Substitutions in a minibinder against a winged helix-turn-helix regulator

The target was a winged helix-turn-helix transcriptional regulator from Corynebacterium.

Target sequence: MENSSYGNELESRLQALEERVAQLETSIPETASNPPLDSNAGEKFWAIEELASEDIPNGSVIFAGISRLPSGEEVSYQWQRTTDFLRTTEWDIHFARLAAISHPIRGKIAQRLLHGPMSIHKFVEEEIVSSIGAAYHHCGELEKAGWIIKEGKGIYRLAPARIIPLLTIIAATEGH

Starting binder sequence: SVTVEFKGRTVNLDQLVEDLSPDAPDQQVYLSVSNDGDKVTIVLGPITEVKDDGTVAFTATIDVNGDEKTFDLEAKLPSN

Modelled complex:
């Protein structure tokens, strides 16, 4: 006797969700009920099309991200450099920063810090690092390279401005 | 160290200031961090002046939960 009321509520919730999706879709140009792939291709590759439209000699490189972290933080960041700048700048400082993050133990530290700030002692308790002295050394190297910052006495976090760059580096090492 | 006080917070800008470049003075750096409905957005730049001693003047626009203020700041950029 009341079974249809539950089914009707599910149908109402589905209709409400469909209306929200439709509202989102009307904020983007669209054609017929089945828009052509060509009209969506520009929106899909918007970064490449924007870079092309800027008419920069030899082009440029951009990265951006919006990430909800396991810590509960959401971080957004965007950065762009011309290809000529990247080709001609001195790379030694960049490789030094990469070397700091490429060490297996420091990579595990950085990955763990995506879950939130952490004390030196916790890295040892979680067996990420073998000793307190080693934890101080590795955190010191990461802090010197700008990947982590202190948030309190003996507590480190990922530097907020370096989170999207770090994730970009990890993503860039994918593929074959 | 580059910090500002705004809306009861000490906002540290050091990591973003490292992204500024005198060779591209019009470029801006964007960072937004939010957690549990609390949101801070920072836009650094442009660079407005490069002084003789290597100090740069730049703007920082900081928004805390919809309250926005622009600051005129100076810093010595890290050596690269």
């Amino acid at each position: 006797m009341e079974n249809s009321s539950y089914g009707n509520e599910l149908e109402s919730r589905l209709q409400a969700l469909e209306e929200r999706v439709a509202q989102l879709e009307t904020s983007i140009p669209e054609t017929a009920s089945n828009p052509p792939l060509d009209s969506n291709a520009g929106e899909k590759f918007w970064a490449i099309e924007e870079l092309a439209s800027e008419d920069i000699p030899n082009g440029s490189v951009i990265f951006a991200g919006i990430s909800r972290l396991p810590s509960g933080e959401e971080v957004s960041y965007q950065w762009q450099r011309t290809t000529d700048f990247l080709r001609t700048t001195e790379w030694d400082i960049h490789f030094a920063r990469l070397a700091a993050i490429s060490h297996p133990i420091r990579g595990k530290i950085a990955q763990r810090l995506l879950h939130g700030p952490m004390s030196i002692h916790k890295f040892v308790e979680e067996e990420i690092v073998s000793s307190i002295g080693a934890a101080y050394h590795h955190c010191g190297e990461l802090e010197k390279a700008g990947w982590i910052i202190k948030e309190g006495k003996g507590i480190y976090r990922l530097a907020p401005a370096r989170i999207i760059p770090l994730l970009t580096i990890i993503a860039a090492t994918e593929g074959h | 160290s580059v910090t500002v006080e705004f809306k009861g917070r000490t906002v540290n800008l050091d990591q973003l200031v490292e992204d500024l470049s005198p060779d591209a003075p019009d470029q801006q750096v964007y960072l937004s961090v939010s957690n549990d409905g609390d949101k801070v957005t920072i836009v650094l730049g442009p660079i407005t002046e490069v002084k003789d001693d290597g100090t740069v003047a730049f703007t920082a626009t900081i928004d805390v939960n919809g309250d926005e203020k622009t600051f005129d700041l100076e810093a010595k950029l890290p050596s690269n």

All structures were predicted, and every binding outcome was computed from them rather than measured.

Round 1 tested p.Ser21Glu at a binder loop residue that only grazed target Arg81 and Phe85. Predicted affinity was essentially unchanged. The pose shifted and glutamate rested against both residues, but it formed no salt bridge with the arginine, and the starting design remained the incumbent.

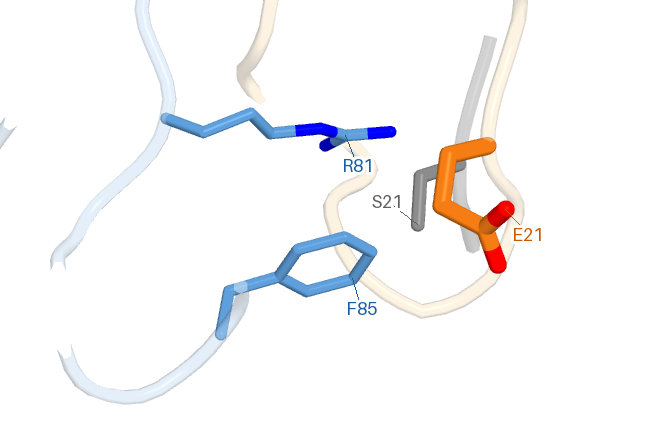
Binder p.Ser21Glu beside target Arg81 and Phe85, with the old side chain gray, the new one orange and target residues blue. Dashes in these pictures mark polar contacts in a single prediction; the text counts only contacts that most of the models share.

Round 2 replaced the same lightly touching serine through p.Ser21Trp. This was computed to be neutral. Tryptophan also lay against target Arg81 and Phe85 in a shifted pose, suggesting that the site accommodated larger side chains without rewarding them.

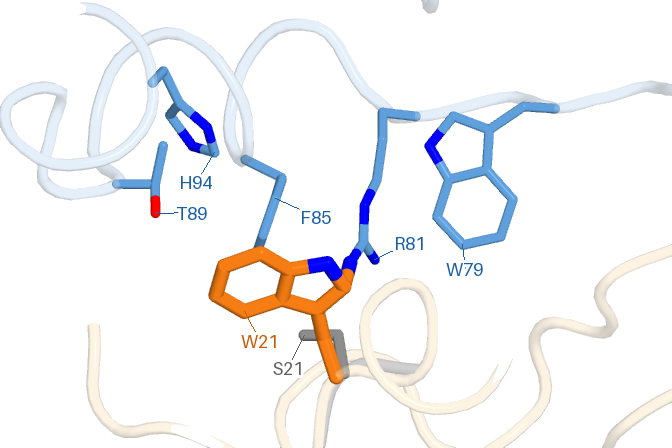
Binder p.Ser21Trp near target Trp79, Arg81 and Phe85, with the old binder overlaid on the new pose.

Round 3 introduced p.Ser34Gly in the binder's third strand, where serine shared a backbone hydrogen bond with target Glu74. By the model, binding was about as likely as before. Glycine kept the bond, which requires no side chain.

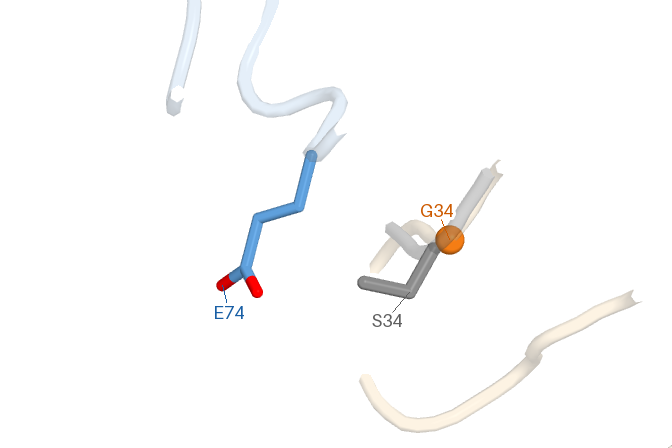
Binder p.Ser34Gly with target Glu74.

Round 4 combined p.Leu16Lys + p.Leu31Phe + p.Val33Ala + p.Asn35Gln. Leu16, in the binder's first helix, had contacted target Ala161. On the third strand, Leu31 had met target Tyr77, Pro160 and Ala161, while Val33 and Asn35 had met target Glu73. Predicted affinity decreased sharply. No reliable binding arrangement emerged, and the loss could not be assigned to one substitution.

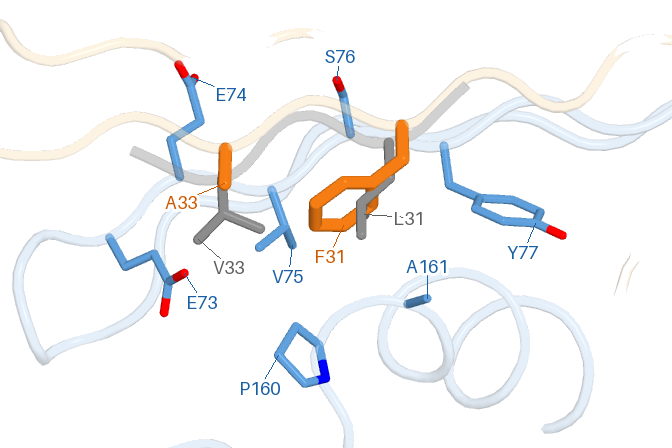
Binder p.Leu31Phe and p.Val33Ala near target Glu73, Tyr77, Pro160 and Ala161.

Round 5 applied p.Leu31Val alone, shortening the side chain that lay against target Tyr77, Pro160 and Ala161. It was computed to be strongly unfavorable, and the binder's placement became uncertain. Valine probably reached too little of this nonpolar patch, where a target strand meets a helix.

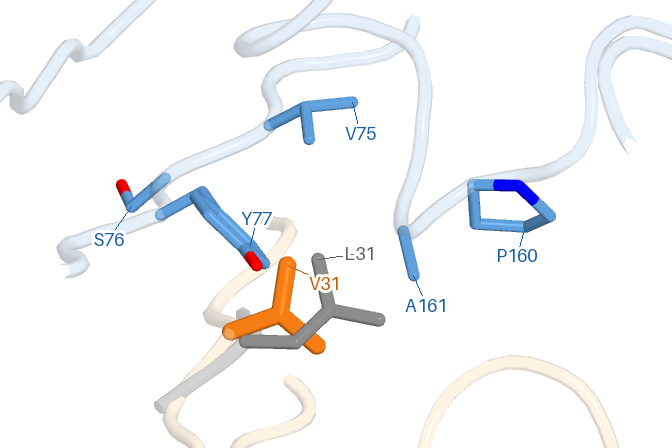
Binder p.Leu31Val near target Tyr77, Pro160 and Ala161, with the variant overlaid on the earlier design's pose.

In round 6, p.Glu18Asp shortened a residue of the binder's first helix that formed a salt bridge with target Arg97. It was expected neither to help nor to hurt. Aspartate held no stable contact, while binder Asp23 reached target Phe85 and binder Val29 reached target Tyr77. The bridge was either dispensable or offset by these gains.

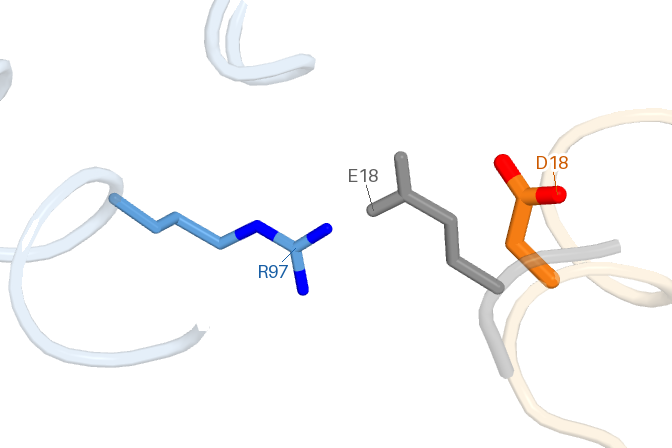
Binder p.Glu18Asp with target Arg97.

Round 7 returned to the leucine against target Tyr77, Pro160 and Ala161 with p.Leu31Arg. The model made this variant much less likely to bind and could not place it with confidence. Arginine had ample length, but burying its charge in a nonpolar site was probably costly.

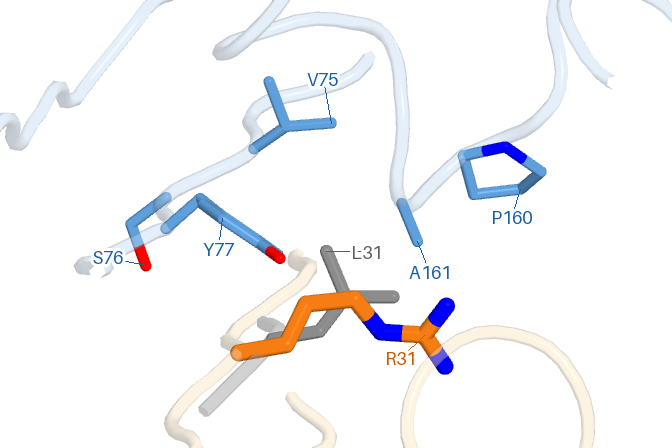
Binder p.Leu31Arg near target Tyr77, Pro160 and Ala161.

Round 8 tested p.Lys7Asp + p.Leu31Val + p.Ser32Thr + p.Val33Leu. The binder's loop residue Lys7 had no lasting contact, Leu31 occupied the nonpolar patch, Ser32 paired its backbone with target Ser76, and Val33 touched target Glu73. The set was expected to hurt severely and gave no dependable pose. Since p.Leu31Val had done as much alone, little could be inferred about the others.

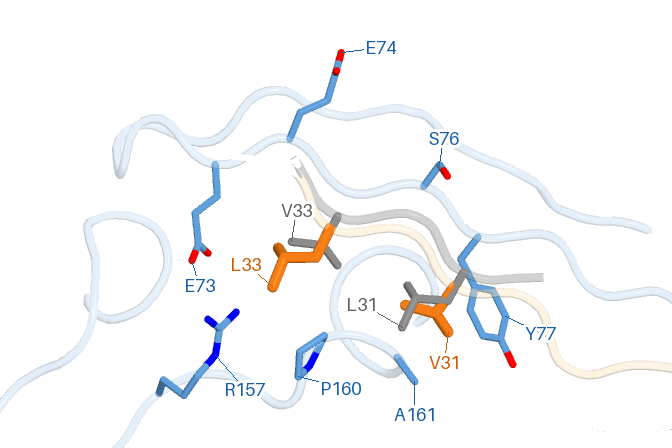
Binder p.Leu31Val and p.Val33Leu near target Glu73, Tyr77, Pro160 and Ala161.

Round 9 made p.Ser34Ala at the binder residue backbone-bonded to target Glu74. Predicted affinity held steady. Alanine retained the bond, again suggesting that the serine hydroxyl contributed little.

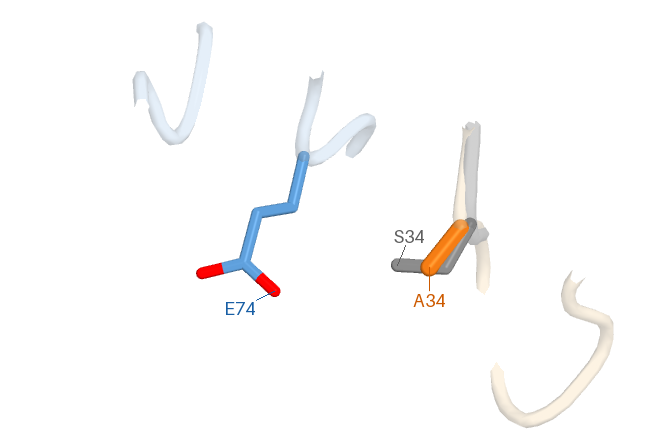
Binder p.Ser34Ala with target Glu74, with the old binder overlaid on the new pose.

Round 10 combined p.Glu18Asp + p.Asp19Ile + p.Val29Ile + p.Leu31Phe. Binder Glu18 had bridged to target Arg97, and its helix neighbor Asp19 had hydrogen-bonded to target Tyr77, touched Trp79 and formed a salt bridge with Arg162. On the binder strand, Val29 had met target Trp79 and Leu31 the nonpolar patch. The combination was computed to be neutral.

Both salt bridges and the Tyr77 hydrogen bond disappeared. Binder Ile19 kept target Trp79 and bonded through its backbone to Arg81, Ile29 added target Tyr77, Phe31 added target Val75, and Asp23 gained target Phe85. Broader nonpolar contact may have balanced the polar losses. Phenylalanine was thus tolerated at position 31, at least in this setting.

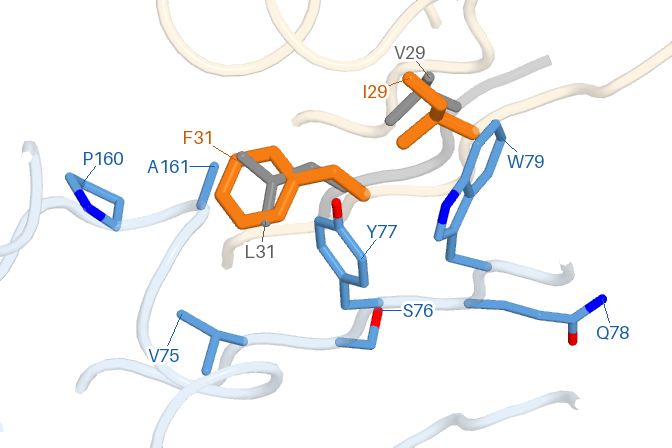
Binder p.Leu31Phe and p.Val29Ile near target Val75, Tyr77, Trp79, Pro160 and Ala161.

Round 11 introduced p.Gln27Glu in a binder loop, where glutamine lay on target Trp79 and hydrogen-bonded to Arg81 and the Gln80 backbone. Predicted affinity increased, and the variant became the incumbent. The pose shifted, glutamate merely brushed target Gln80, and binder Val29 gained target Tyr77. The contacts did not readily explain the improvement, although the binder may have settled better along the target strand.

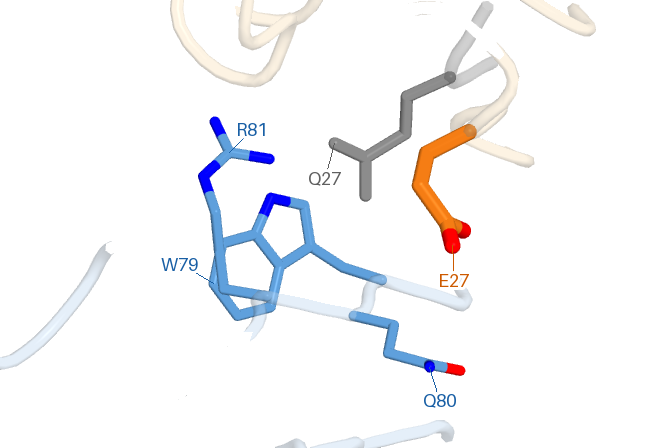
Binder p.Gln27Glu with target Trp79, Gln80 and Arg81.

Round 12 tested p.Tyr30Arg at a binder strand residue that rested on target Ser76 and paired its backbone with Gln78. It was computed to be unfavorable relative to the new incumbent. Arginine kept the backbone pairing and hydrogen-bonded to Ser76, and binder Glu27 reached target Arg81. A flat ring may have covered this strand surface better than a flexible, charged chain.

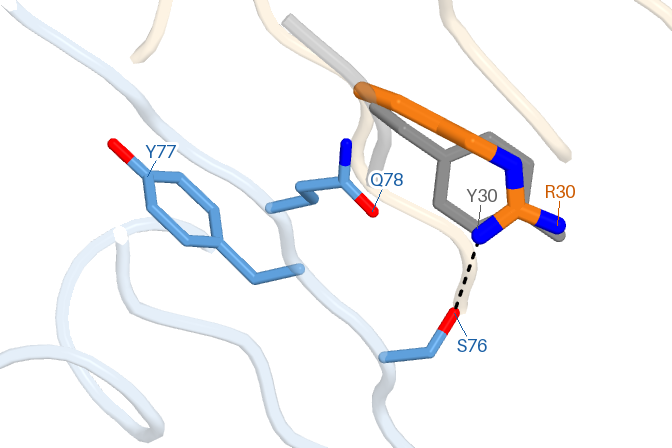
Binder p.Tyr30Arg with target Ser76, Tyr77 and Gln78.

In round 13, p.Asp23Arg replaced a binder loop residue lying against target Phe85. The model judged the variant more likely to bind, and it was carried forward. Arginine contacted target Phe85 and Thr89 and hydrogen-bonded to Thr88 and Thr89, probably because it supplied the reach and donor groups that aspartate lacked. Binder Ala24 gained target Arg81 and Tyr30 gained target Gln78, while Leu16 lost target Ala161.

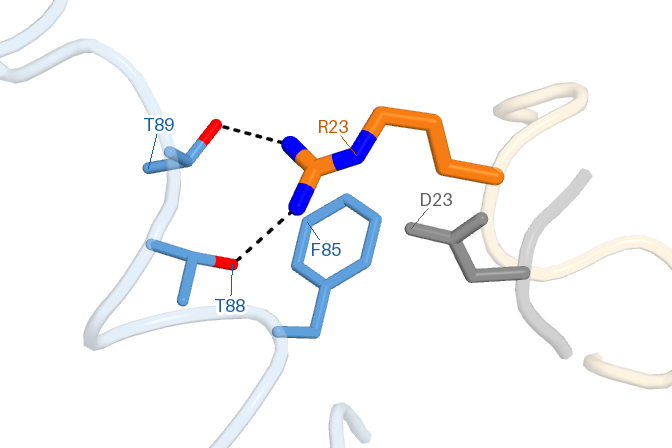
Binder p.Asp23Arg with target Phe85, Thr88 and Thr89.

Round 14 combined p.Leu20Ile + p.Ser34Lys + p.Lys39Glu + p.Ser79Phe. The binder's loop residue Leu20 had skimmed target Arg81, and Ser34 had paired with target Glu74. Neither Lys39, in the fourth strand, nor Ser79, in a loop, had a persistent contact. The set was expected to help, and all four substitutions entered the incumbent.

Binder Phe79 now lay against target Ile93 and Arg97, whereas positions 20, 34 and 39 behaved as before. Binder Leu16 regained target Ala161, Val29 contacted target Trp79, and Asp19 formed a backbone hydrogen bond with that tryptophan. The new aromatic contact was a plausible contributor, but no substitution was isolated.

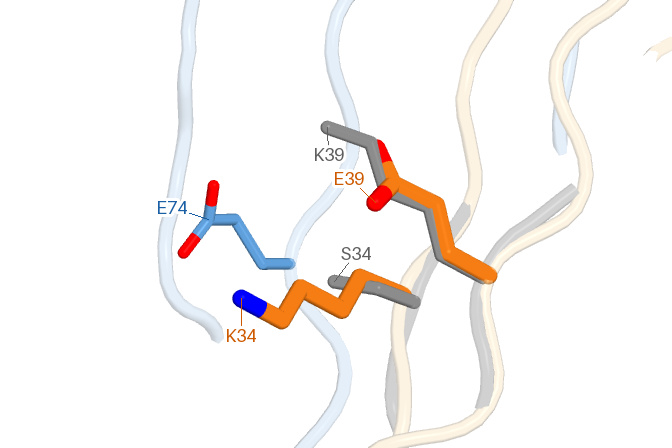
Binder p.Ser34Lys and p.Lys39Glu, with target Glu74 shown.

Round 15 applied p.Asp19Met to the binder aspartate that hydrogen-bonded to target Tyr77, bridged to Arg162, touched Trp79 and made backbone bonds with Trp79 and Arg81. Predicted affinity decreased. Methionine kept only the Trp79 packing and the Arg81 bond, and binder Glu18 took over the bridge to Arg162. Binder Arg23 lost a bond to the target Phe85 backbone, and Ala24 lost target Arg81. The carboxylate probably helped here, although round 10 suggested that accompanying changes could offset its removal.

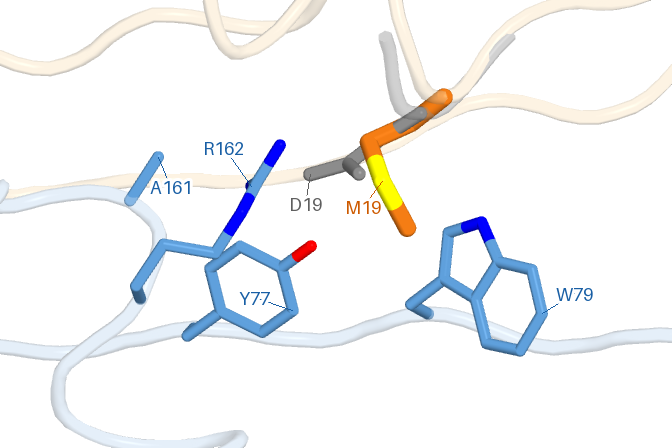
Binder p.Asp19Met with target Tyr77, Trp79, Ala161 and Arg162.

Round 16 tested p.Arg23Leu + p.Ala24Asp + p.Gln28His + p.Val33Phe. In the binder loop, Arg23 had engaged target Phe85, Thr88 and Thr89, Ala24 had met target Arg81 and Phe85, and Gln28 had grazed target Gln78. Binder Val33 had lightly touched target Glu73, Glu74 and Pro160. The set was computed to be highly unfavorable, leaving no trustworthy pose. Loss of the arginine's hydrogen bonds or crowding by phenylalanine could have contributed, but the effects were inseparable.

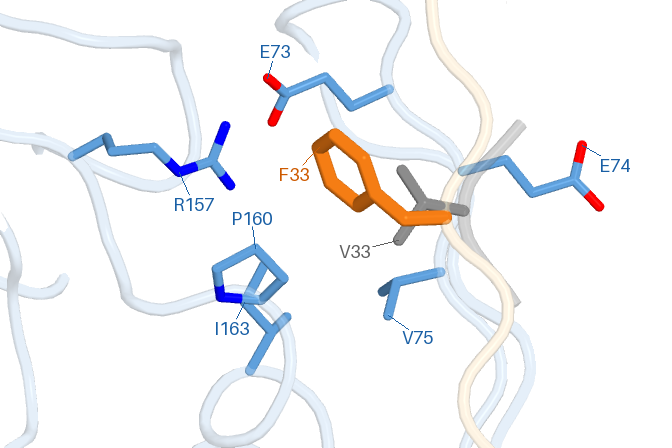
Binder p.Val33Phe near target Glu73, Glu74 and Pro160.

Round 17 introduced p.Leu31Lys at the binder leucine still seated against target Tyr77, Pro160 and Ala161. By the model, binding became far less likely, and the complex could not be confidently assembled. As with arginine, the probable cause was a charge in the nonpolar patch.

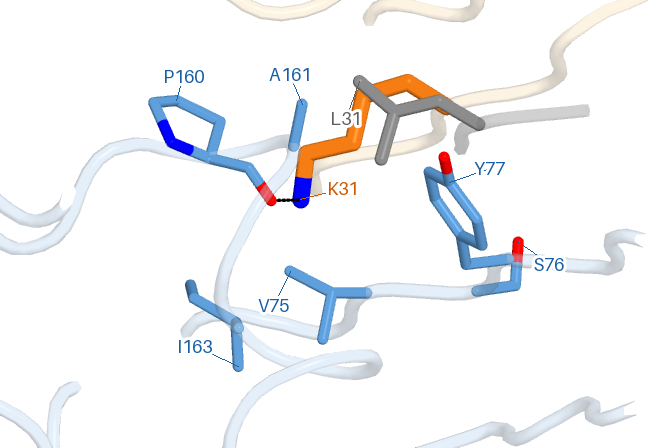
Binder p.Leu31Lys near target Tyr77, Pro160 and Ala161.

The best design overall was the round 14 variant, carrying p.Leu20Ile + p.Asp23Arg + p.Gln27Glu + p.Ser34Lys + p.Lys39Glu + p.Ser79Phe. Its interface was confidently modelled, and its predicted affinity was far above that of the starting design.

Final binder sequence: SVTVEFKGRTVNLDQLVEDISPRAPDEQVYLSVKNDGDEVTIVLGPITEVKDDGTVAFTATIDVNGDEKTFDLEAKLPFN

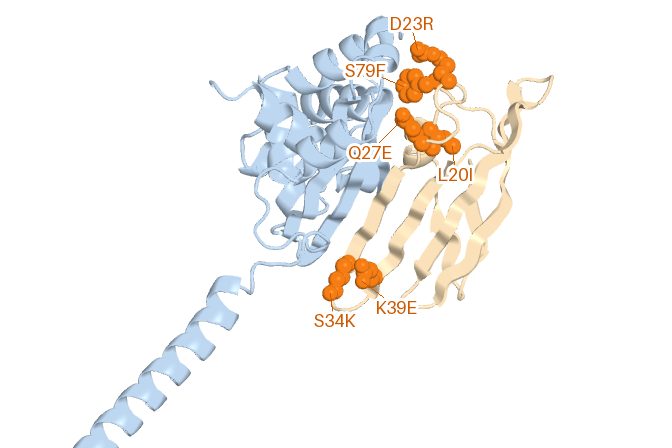
The final complex, with the target pale blue, the binder pale orange and side chains differing from the start as orange spheres.

The predictions favored a binder strand paired through positions 30, 32 and 34 with the backbone of target Gln78, Ser76 and Glu74. Binder position 31 was the most clearly sensitive, needing a sizeable hydrophobic side chain, such as leucine, against target Tyr77, Pro160 and Ala161. Around it, the model preferred tyrosine to arginine at 30, aspartate to methionine at 19 near target Tyr77 and Arg162, and glutamate to glutamine at 27. It also favored a long hydrogen-bond donor, arginine, at 23 to reach target Thr88 and Thr89. Phenylalanine at 79, against target Ile93 and Arg97, was supported only as part of a combination. Binder positions 21 and 34 tolerated varied side chains, while the clearest choices to avoid were a short valine or a positive charge at position 31.